Minibinder mutations against a NusG-like N-terminal domain

The binder covers a largely nonpolar surface of strands and loops on a NusG-like N-terminal domain-containing protein from Alphaproteobacteria. The surface runs from an exposed strand edge, across a cluster of aromatic side chains, and out along a valine-rich extension.

Target sequence: MVVSSDTSKWYVVHCHSGFEKKVADAIMDEAKKVELEDFINEVSVPTQAVVEVRRGVRVNSEKKFFPGYVLVKMVMNDDTWHLVRDIPKVSNF

Starting binder: MDPKLTKKERQEIIRKMENFIRQIERLIKDAERKGKKKKAKEFKRLKRKLKRDLRRWKKGEISLGNFLGGYMKILRTVIAILN

A model of the two together, with the target as the first chain:
Amino acid sequence: MVVSSDTSKWYVVHCHSGFEKKVADAIMDEAKKVELEDFINEVSVPTQAVVEVRRGVRVNSEKKFFPGYVLVKMVMNDDTWHLVRDIPKVSNF
Amino acid sequence: MDPKLTKKERQEIIRKMENFIRQIERLIKDAERKGKKKKAKEFKRLKRKLKRDLRRWKKGEISLGNFLGGYMKILRTVIAILN
Repeated sequence: MVVSSDTSKWYVVHCHSGFEKKVADAIMDEAKKVELEDFINEVSVPTQAVVEVRRGVRVNSEKKFFPGYVLVKMVMNDDTWHLVRDIPKVSNF
Repeated sequence: MDPKLTKKERQEIIRKMENFIRQIERLIKDAERKGKKKKAKEFKRLKRKLKRDLRRWKKGEISLGNFLGGYMKILRTVIAILN
């Protein structure tokens, strides 16, 4: 049964500060391993940009918009919830 | 399930979004000054969407996750327009 991406929503995952990229990578790697790729669409670490009117936009990934947080676009079910919650350094989901 | 935000965290998110809106406003004015009407229209559309999403999140009509996801898409689009 194909679960439509129309039911995917963005969720905020709280993790230990400084582990955002590691957690993001681990979520996607684990999704591939346990064949949940169809239900976990995207993982992103929020960033803020320095926008200069005369020079263009610079995105500074070292300036975290929301330290200790990772965004996950996924279908919420028991499998995806457990996958994310059980990732090392995830403190709240 | 989004984490619960402290009052301070909520205010900081709002401040950062208002700063980004002001940055987009500057991009609009620069595009208009340079005669780049298409870019100005795109930046205006993105500004309107972000302001609407911010209002909806502040009212509890959309989740923090969906609001921030929308913000990241807007940011990526602004960068693409400038490049």

The 83-residue binder lays its first and third helices against this surface. The baseline is always the best design so far, beginning with this one. All structures and effects here are computed, from comparisons of predicted interfaces, and none is measured.

Trial 1. Lys16Met + Leu64Met. Lys16, in helix 1, lies against target Phe65 and hydrogen-bonds to its backbone, while Leu64, in helix 3, rests on target Val12. The pair is predicted to bind worse. Met16 touches target Gln48 and Phe65, and Met64 spreads over target Val12, Phe66 and Tyr69, but the hydrogen bond is gone. The extra packing may not repay that loss, though either mutation could be responsible.

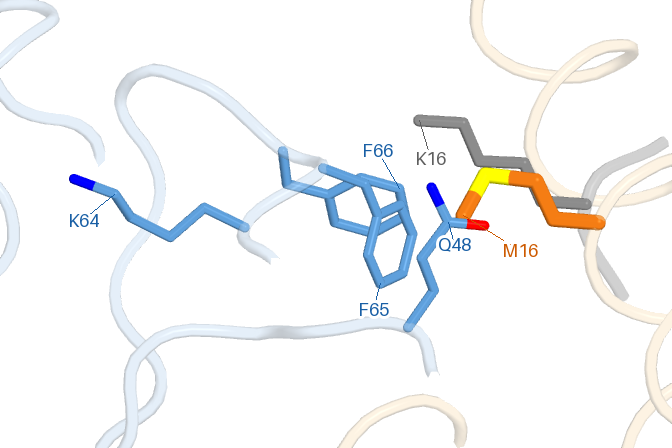
Lys16Met near target Gln48, Lys64, Phe65 and Phe66, with the old side chain gray, the new one orange and target residues blue. Throughout, dashed lines are the polar contacts of just the one model drawn; the discussion ignores those that don't recur across predictions.

Trial 2. Leu64Ala + Leu75Ile. These helix 3 leucines cover target Val12 and Ala49, respectively. The variant scores below the baseline. Ile75 keeps its partner, but Ala64 hardly reaches Val12, and binder Lys16 loses its hydrogen bond. Reduced nonpolar cover is a plausible cost, despite new contacts from binder Leu5 and Glu9 to target Tyr69.

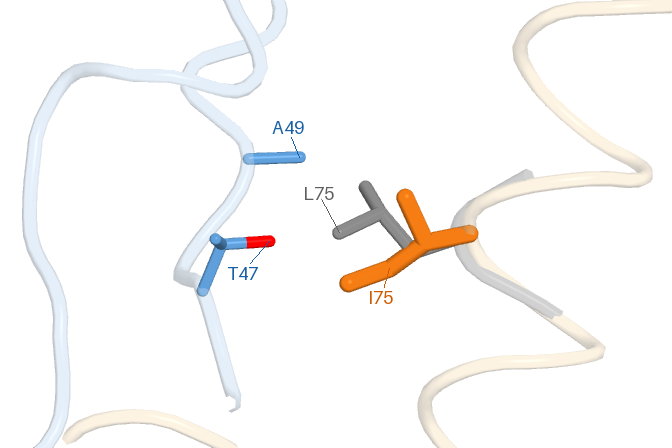
Leu75Ile beside target Thr47 and Ala49.

Trial 3. Ile13Phe + Leu75Trp. Ile13 in helix 1 meets target Phe66, and Leu75 sits on target Ala49. The calculation strongly disfavors this pair, and the binder can no longer be placed reliably. Both mutations put large rings where aliphatic side chains already reach the target, so crowding at either site is a reasonable guess.

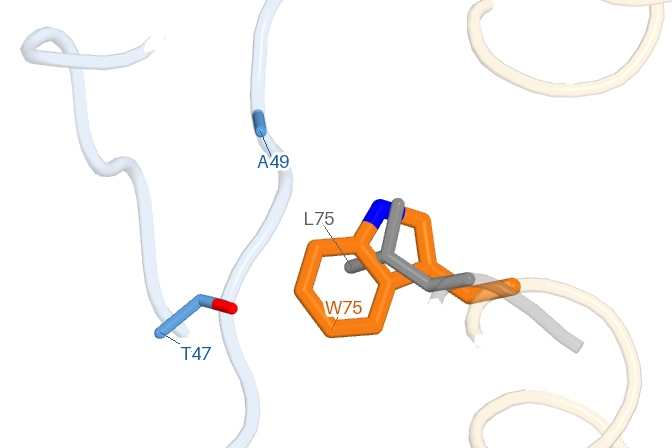
Leu75Trp with target Thr47 and Ala49.

Trial 4. Phe20Thr. This helix 1 phenylalanine has no consistent contact with the target in the baseline. Replacing it is predicted to be very harmful, and the binding mode becomes uncertain. Direct contacts do not explain this. The ring may support the packing of the binder's helices, which a small, polar threonine with low helix propensity would do poorly.

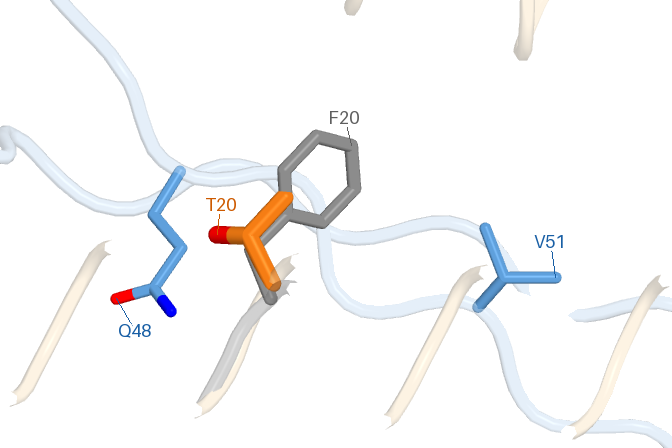
Phe20Thr near target Gln48 and Val51.

Trial 5. Gly65Phe + Gly69Met. One turn apart in helix 3, Gly65 grazes target Trp10, Tyr11 and Val12, and Gly69 grazes target Trp10 and Leu71. The variant is a much poorer predicted binder, with no dependable docked arrangement. The glycines probably let the helix lie close to the target's strands, leaving too little room for one or both new side chains.

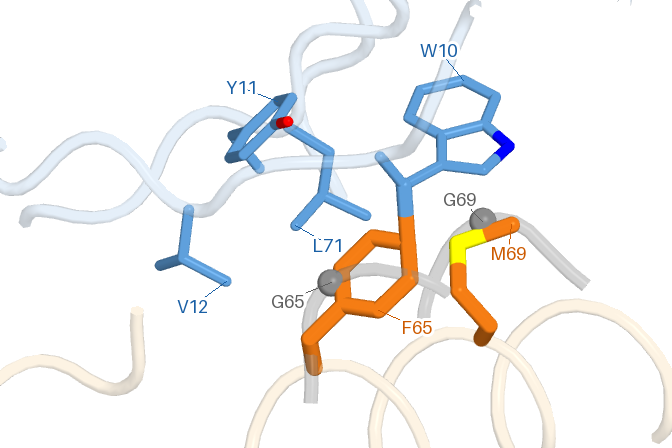
Gly65Phe and Gly69Met facing target Trp10, Tyr11, Val12 and Leu71.

Trial 6. Asn66Val. From helix 3, Asn66 hydrogen-bonds to the backbone of target Trp10. The mutant is predicted to bind worse. Val66 only brushes Trp10, and binder Leu5 slips off target Phe66. An exposed strand backbone offers polar groups that an amide can satisfy and a valine side chain cannot, which likely accounts for the drop.

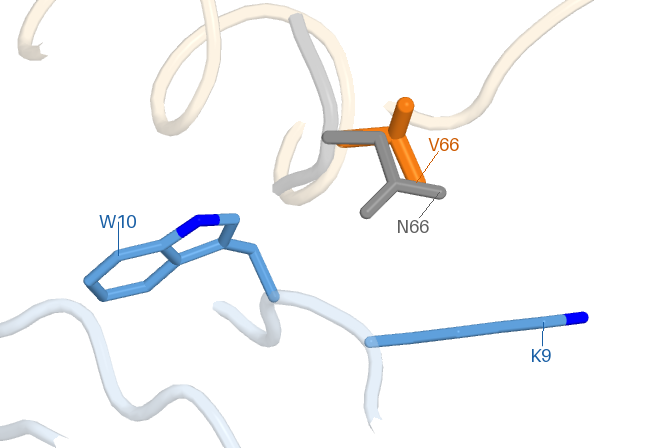
Asn66Val beside target Lys9 and Trp10.

Trial 7. Met72Lys. Met72 lies midway along helix 3, against target Pro46. This mutant scores far below the baseline and yields no trustworthy model of the complex. Lysine is similarly long and flexible, but it would bring a charge to a nonpolar contact, and the cost of stripping water from that charge is the likely problem.

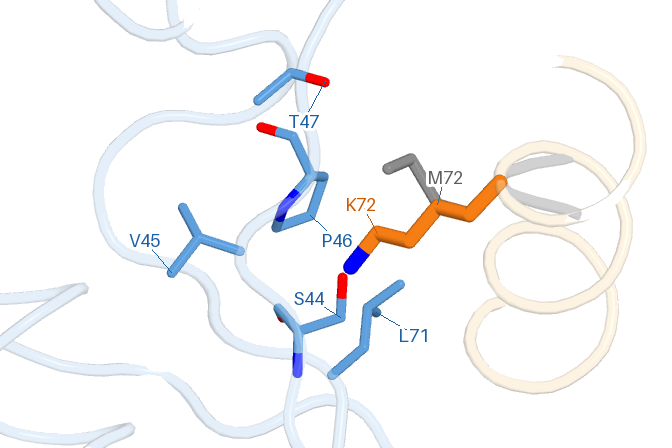
Met72Lys, overlaid on the baseline pose, with target Ser44, Val45, Pro46, Thr47 and Leu71.

Trial 8. Tyr71Phe + Leu82Ile. Tyr71 in helix 3 hydrogen-bonds to the backbone of target Thr47, and Leu82, at the end of that helix, contacts target Gly56 and Val57. The combination is disfavored by the calculation. Phe71 lies against target Phe65 without the hydrogen bond, and Ile82 only skims target Arg55 and Gly56. The binder shifts, taking its Gln23 and Leu27 off target Val51. The missing hydroxyl may have helped fix the helix in place, but the two effects cannot be separated.

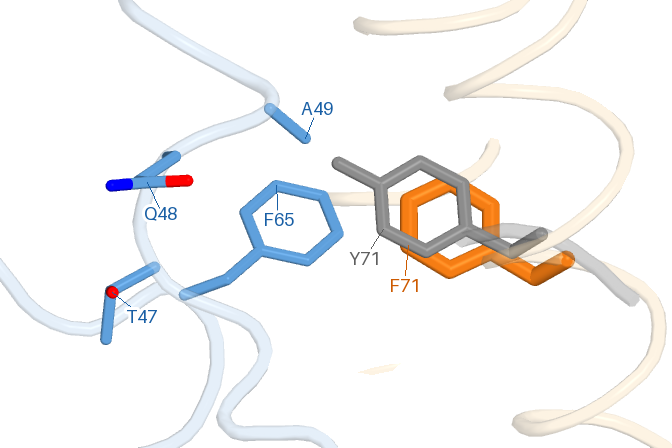
Tyr71Phe among target Thr47, Gln48, Ala49 and Phe65.

Trial 9. Asp30Ser. Asp30 in helix 1 leans on target Val53. The mutation is predicted to be harmless, scoring about level with the baseline, and is not kept. Ser30 makes only a glancing contact with Val53, and a few contacts elsewhere come and go. The aspartate apparently contributes little, as might be expected of a short, charged side chain against a valine.

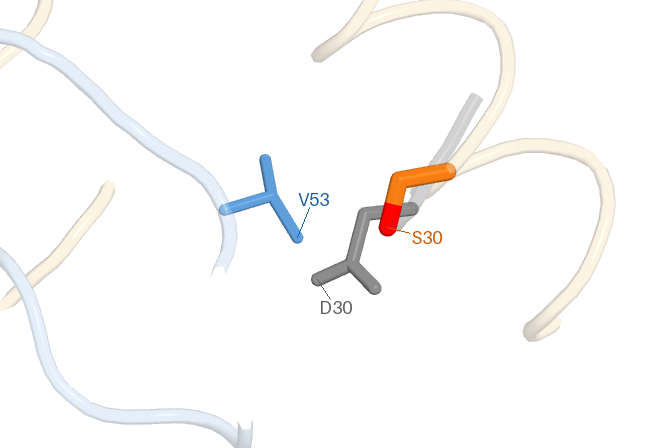
Asp30Ser next to target Val53.

Trial 10. Leu82Val. This changes only the leucine that meets target Gly56 and Val57. The variant is predicted to bind better and becomes the baseline. Val82 nestles against target Val57, Arg58 and Val59. Binder Leu68 gains target Tyr69 and binder Tyr71 gains target Phe65, while binder Leu5, Leu27 and Asp30 lose contacts. A shorter side chain seems to seat the helix end better along this strand. Branching alone is an unlikely explanation, since the isoleucine in trial 8 made no such fit, albeit alongside another mutation.

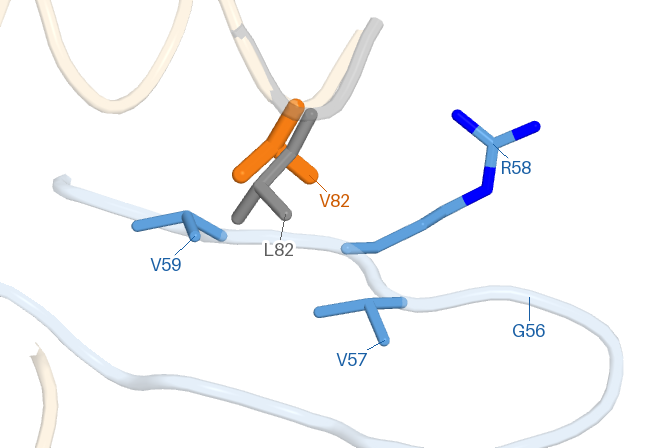
Leu82Val with target Gly56, Val57, Arg58 and Val59.

Trial 11. Asn66Trp + Asn83Leu. Asn66 holds the backbone of target Trp10, and the terminal Asn83 lightly touches target Arg58 and Val59. The pair is a far poorer predicted binder. Trp66 makes only a marginal contact, Leu83 finds no steady partner, and binder Val82 loses target Arg58. As with valine at position 66, the lost hydrogen bond probably matters, though the terminal mutation may add to the cost.

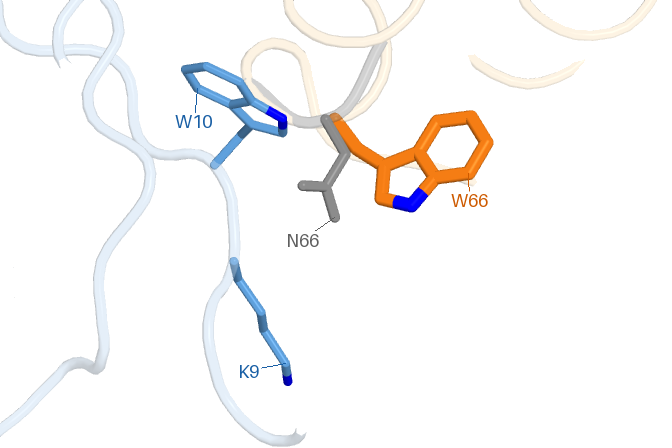
Asn66Trp near target Lys9 and Trp10.

Trial 12. Tyr71Phe + Val82Gln. Tyr71 now touches target Thr47 and Phe65 as well as bonding to the Thr47 backbone, and Val82 lies along target Val57, Arg58 and Val59. Together the mutations are predicted to be very harmful. Phe71 contacts target Phe65 and Phe66 but forms no hydrogen bond. Gln82 leaves the strand and just reaches target Glu52, while binder Ile79 loses target Val59. Helix 3 thus gives up both a polar anchor and nonpolar packing, and either could explain the result.

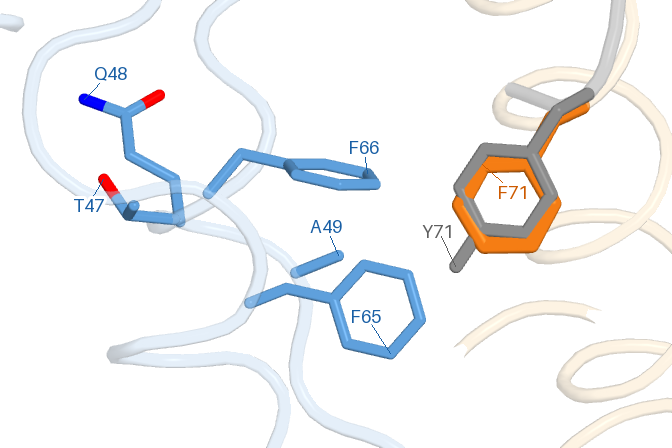
Tyr71Phe with target Thr47, Gln48, Ala49, Phe65 and Phe66.

Trial 13. Asn66Phe + Leu68Tyr. Asn66 bonds to the target's Trp10 backbone, while Leu68 in helix 3 sits among target Phe65, Tyr69 and Leu71. The calculation heavily disfavors the variant and cannot settle on a binding mode. Phenylalanine cannot replace the amide's hydrogen bond, and tyrosine may be too large and polar for the leucine's site.

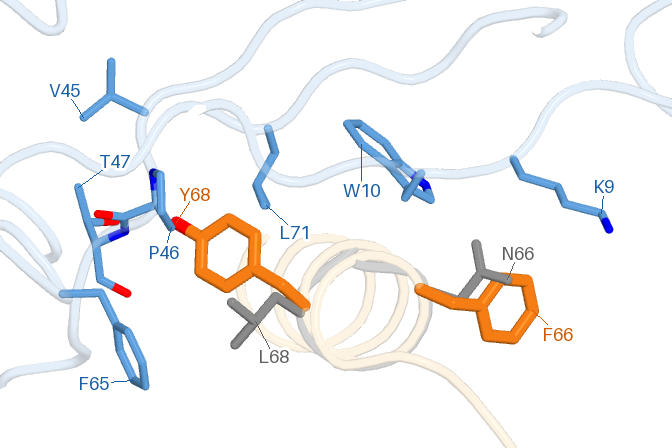
Leu68Tyr and Asn66Phe, overlaid on the baseline pose, with target Lys9, Trp10, Val45, Pro46, Thr47, Phe65 and Leu71.

Trial 14. Asp30Glu + Trp57Phe. In this baseline Asp30 only grazes target Val57, and binder Trp57, in helix 2, has no regular contact with the target. The pair scores above the baseline, and both mutations are carried forward. Glu30 reaches target Val53 and Val57, presumably helped by its extra methylene, and binder Leu64 gains target Tyr69. Phe57 stays off the interface but could act through the binder's fold, so neither mutation can take sole credit.

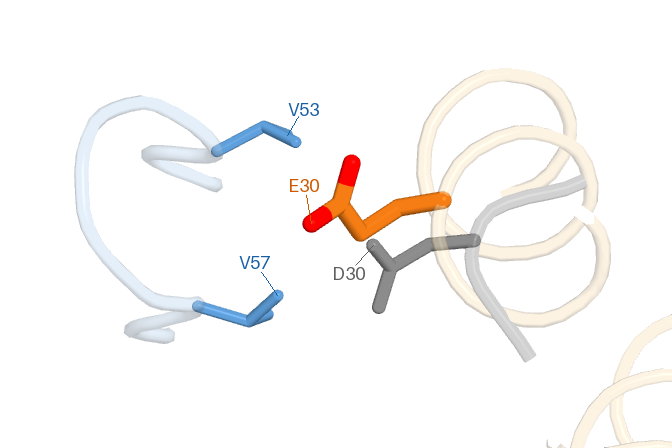
Asp30Glu beside target Val53 and Val57.

Trial 15. Leu68Phe. Here the leucine among target Phe65, Tyr69 and Leu71 changes alone. The mutant is predicted to bind much worse. Phe68 keeps the same neighbors, but binder Ile13 loses target Phe65 and binder Leu64 loses target Tyr69. The rigid ring probably props the surrounding surfaces apart, which would also fit the result with tyrosine in trial 13.

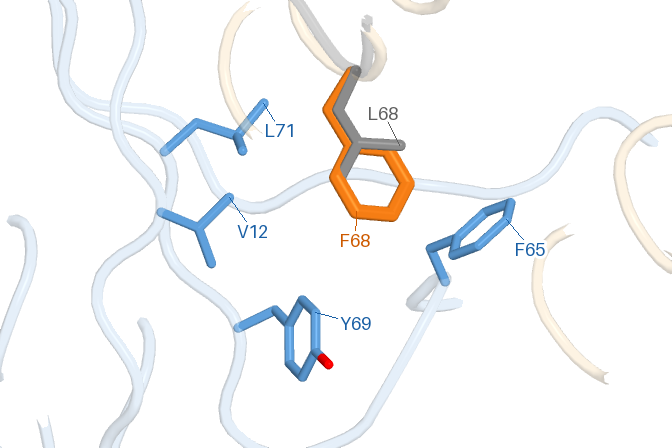
Leu68Phe among target Val12, Phe65, Tyr69 and Leu71.

Trial 16. Arg76Ile. Arg76 extends from helix 3 to form a salt bridge with target Glu42 and a hydrogen bond with target Ser44. The calculation strongly disfavors the mutation. Ile76 makes no lasting contact with the target. It lacks the reach, charge and donor groups of arginine, all of which appear to suit this polar patch.

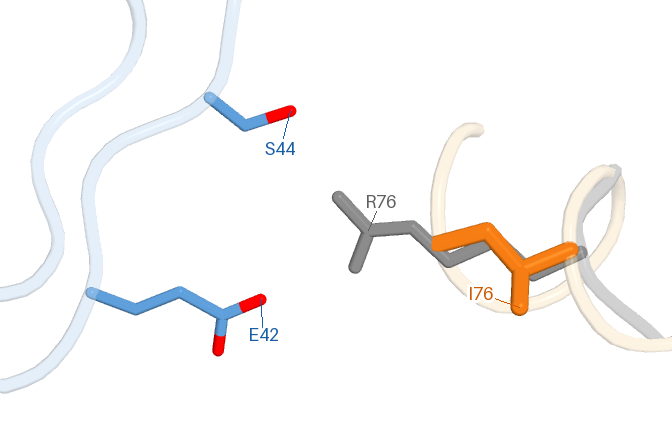
Arg76Ile opposite target Glu42 and Ser44.

Trial 17. Lys16Leu + Arg26Lys. In helix 1, Lys16 lies against target Gln48 and Phe65 and bonds to the Phe65 backbone. Arg26 bonds to the backbone of target Val51 and rests on target Val53. The variant scores far below the baseline. Leu16 retains only Gln48, and Lys26 has no stable contact despite keeping the positive charge. Losing these backbone hydrogen bonds likely loosens helix 1, though the share of each mutation is unknown.

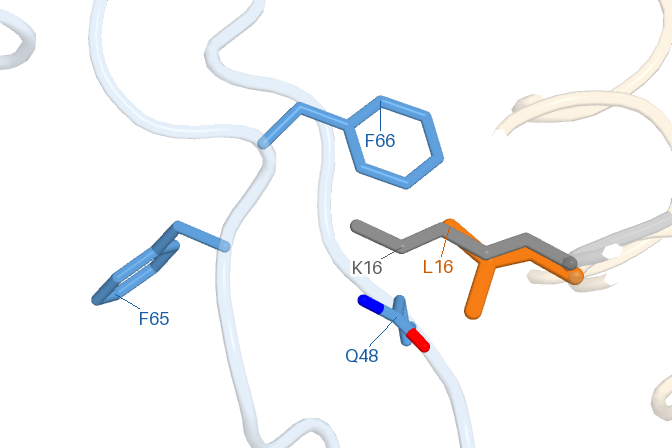
Lys16Leu near target Gln48, Phe65 and Phe66.

Trial 18. Arg26Phe + Glu30Leu. Arg26 bonds to the target's Val51 backbone and shares target Val53 with Glu30, which also touches target Val57. This pair is a much poorer predicted binder. Phe26 covers Val51 and Val53 without the hydrogen bond, and Leu30 keeps only Val57. Farther back on helix 1, binder Glu9 and Glu12 lose target Phe66, and binder Ile13 loses target Phe65. Nonpolar side chains might seem natural against valines, but the arginine's backbone bond may do more to position the helix.

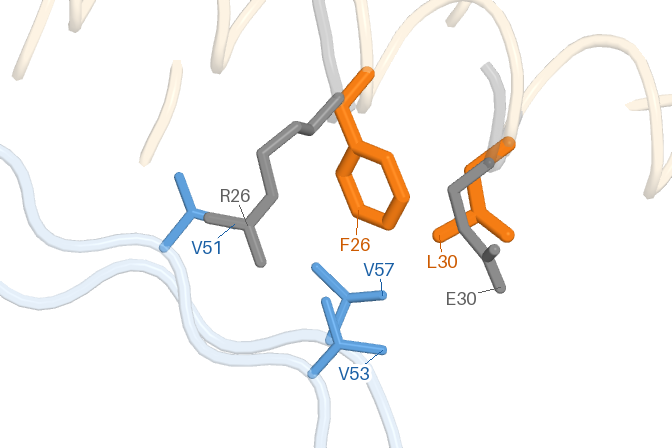
Arg26Phe and Glu30Leu with target Val51, Val53 and Val57.

The best design overall is that of trial 14, carrying Asp30Glu + Trp57Phe + Leu82Val. It is predicted to bind far better than the starting design, and its interface is modelled with confidence.

Final binder: MDPKLTKKERQEIIRKMENFIRQIERLIKEAERKGKKKKAKEFKRLKRKLKRDLRRFKKGEISLGNFLGGYMKILRTVIAIVN

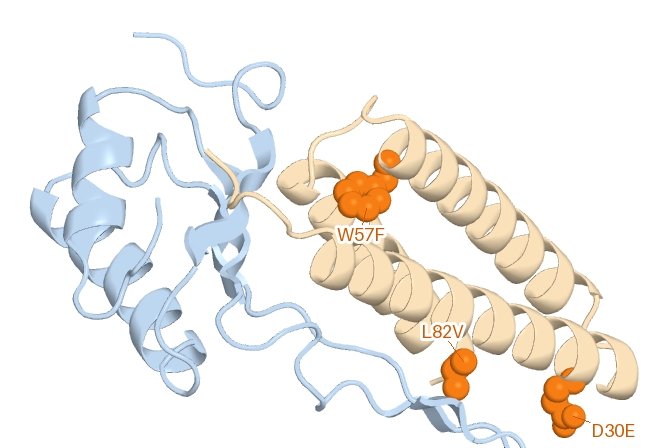
The final complex, with the target pale blue, the binder pale orange and side chains that differ from the start as orange spheres.

Against this target, the predictions favor a closely fitted nonpolar center on helix 3. Binder Leu68 sits among target Phe65, Tyr69 and Leu71, and Met72 covers target Pro46. Binder Leu64 and Leu75 flank them on target Val12 and Ala49, and a compact Val82 lies along target Val57 to Val59. The calculation also favors keeping binder Phe20, which reaches target Ala49 in the final model, and, less certainly, Gly65 and Gly69.

Around that center, the predictions favor polar side chains that engage the target's backbone: binder Asn66 at target Trp10, Tyr71 at Thr47, Lys16 at Phe65 and Arg26 at Val51. Only Asn66 among these is tested alone. Binder Arg76 supplies the long, positive partner for target Glu42 and Ser44, and Glu30 reaches target Val53 and Val57, although its benefit is not separated from that of Phe57. The changes to avoid, by these predictions, are an aromatic ring at binder position 68, added bulk at the glycines, a positive charge at 72, and trading the polar anchors for extra hydrophobic surface.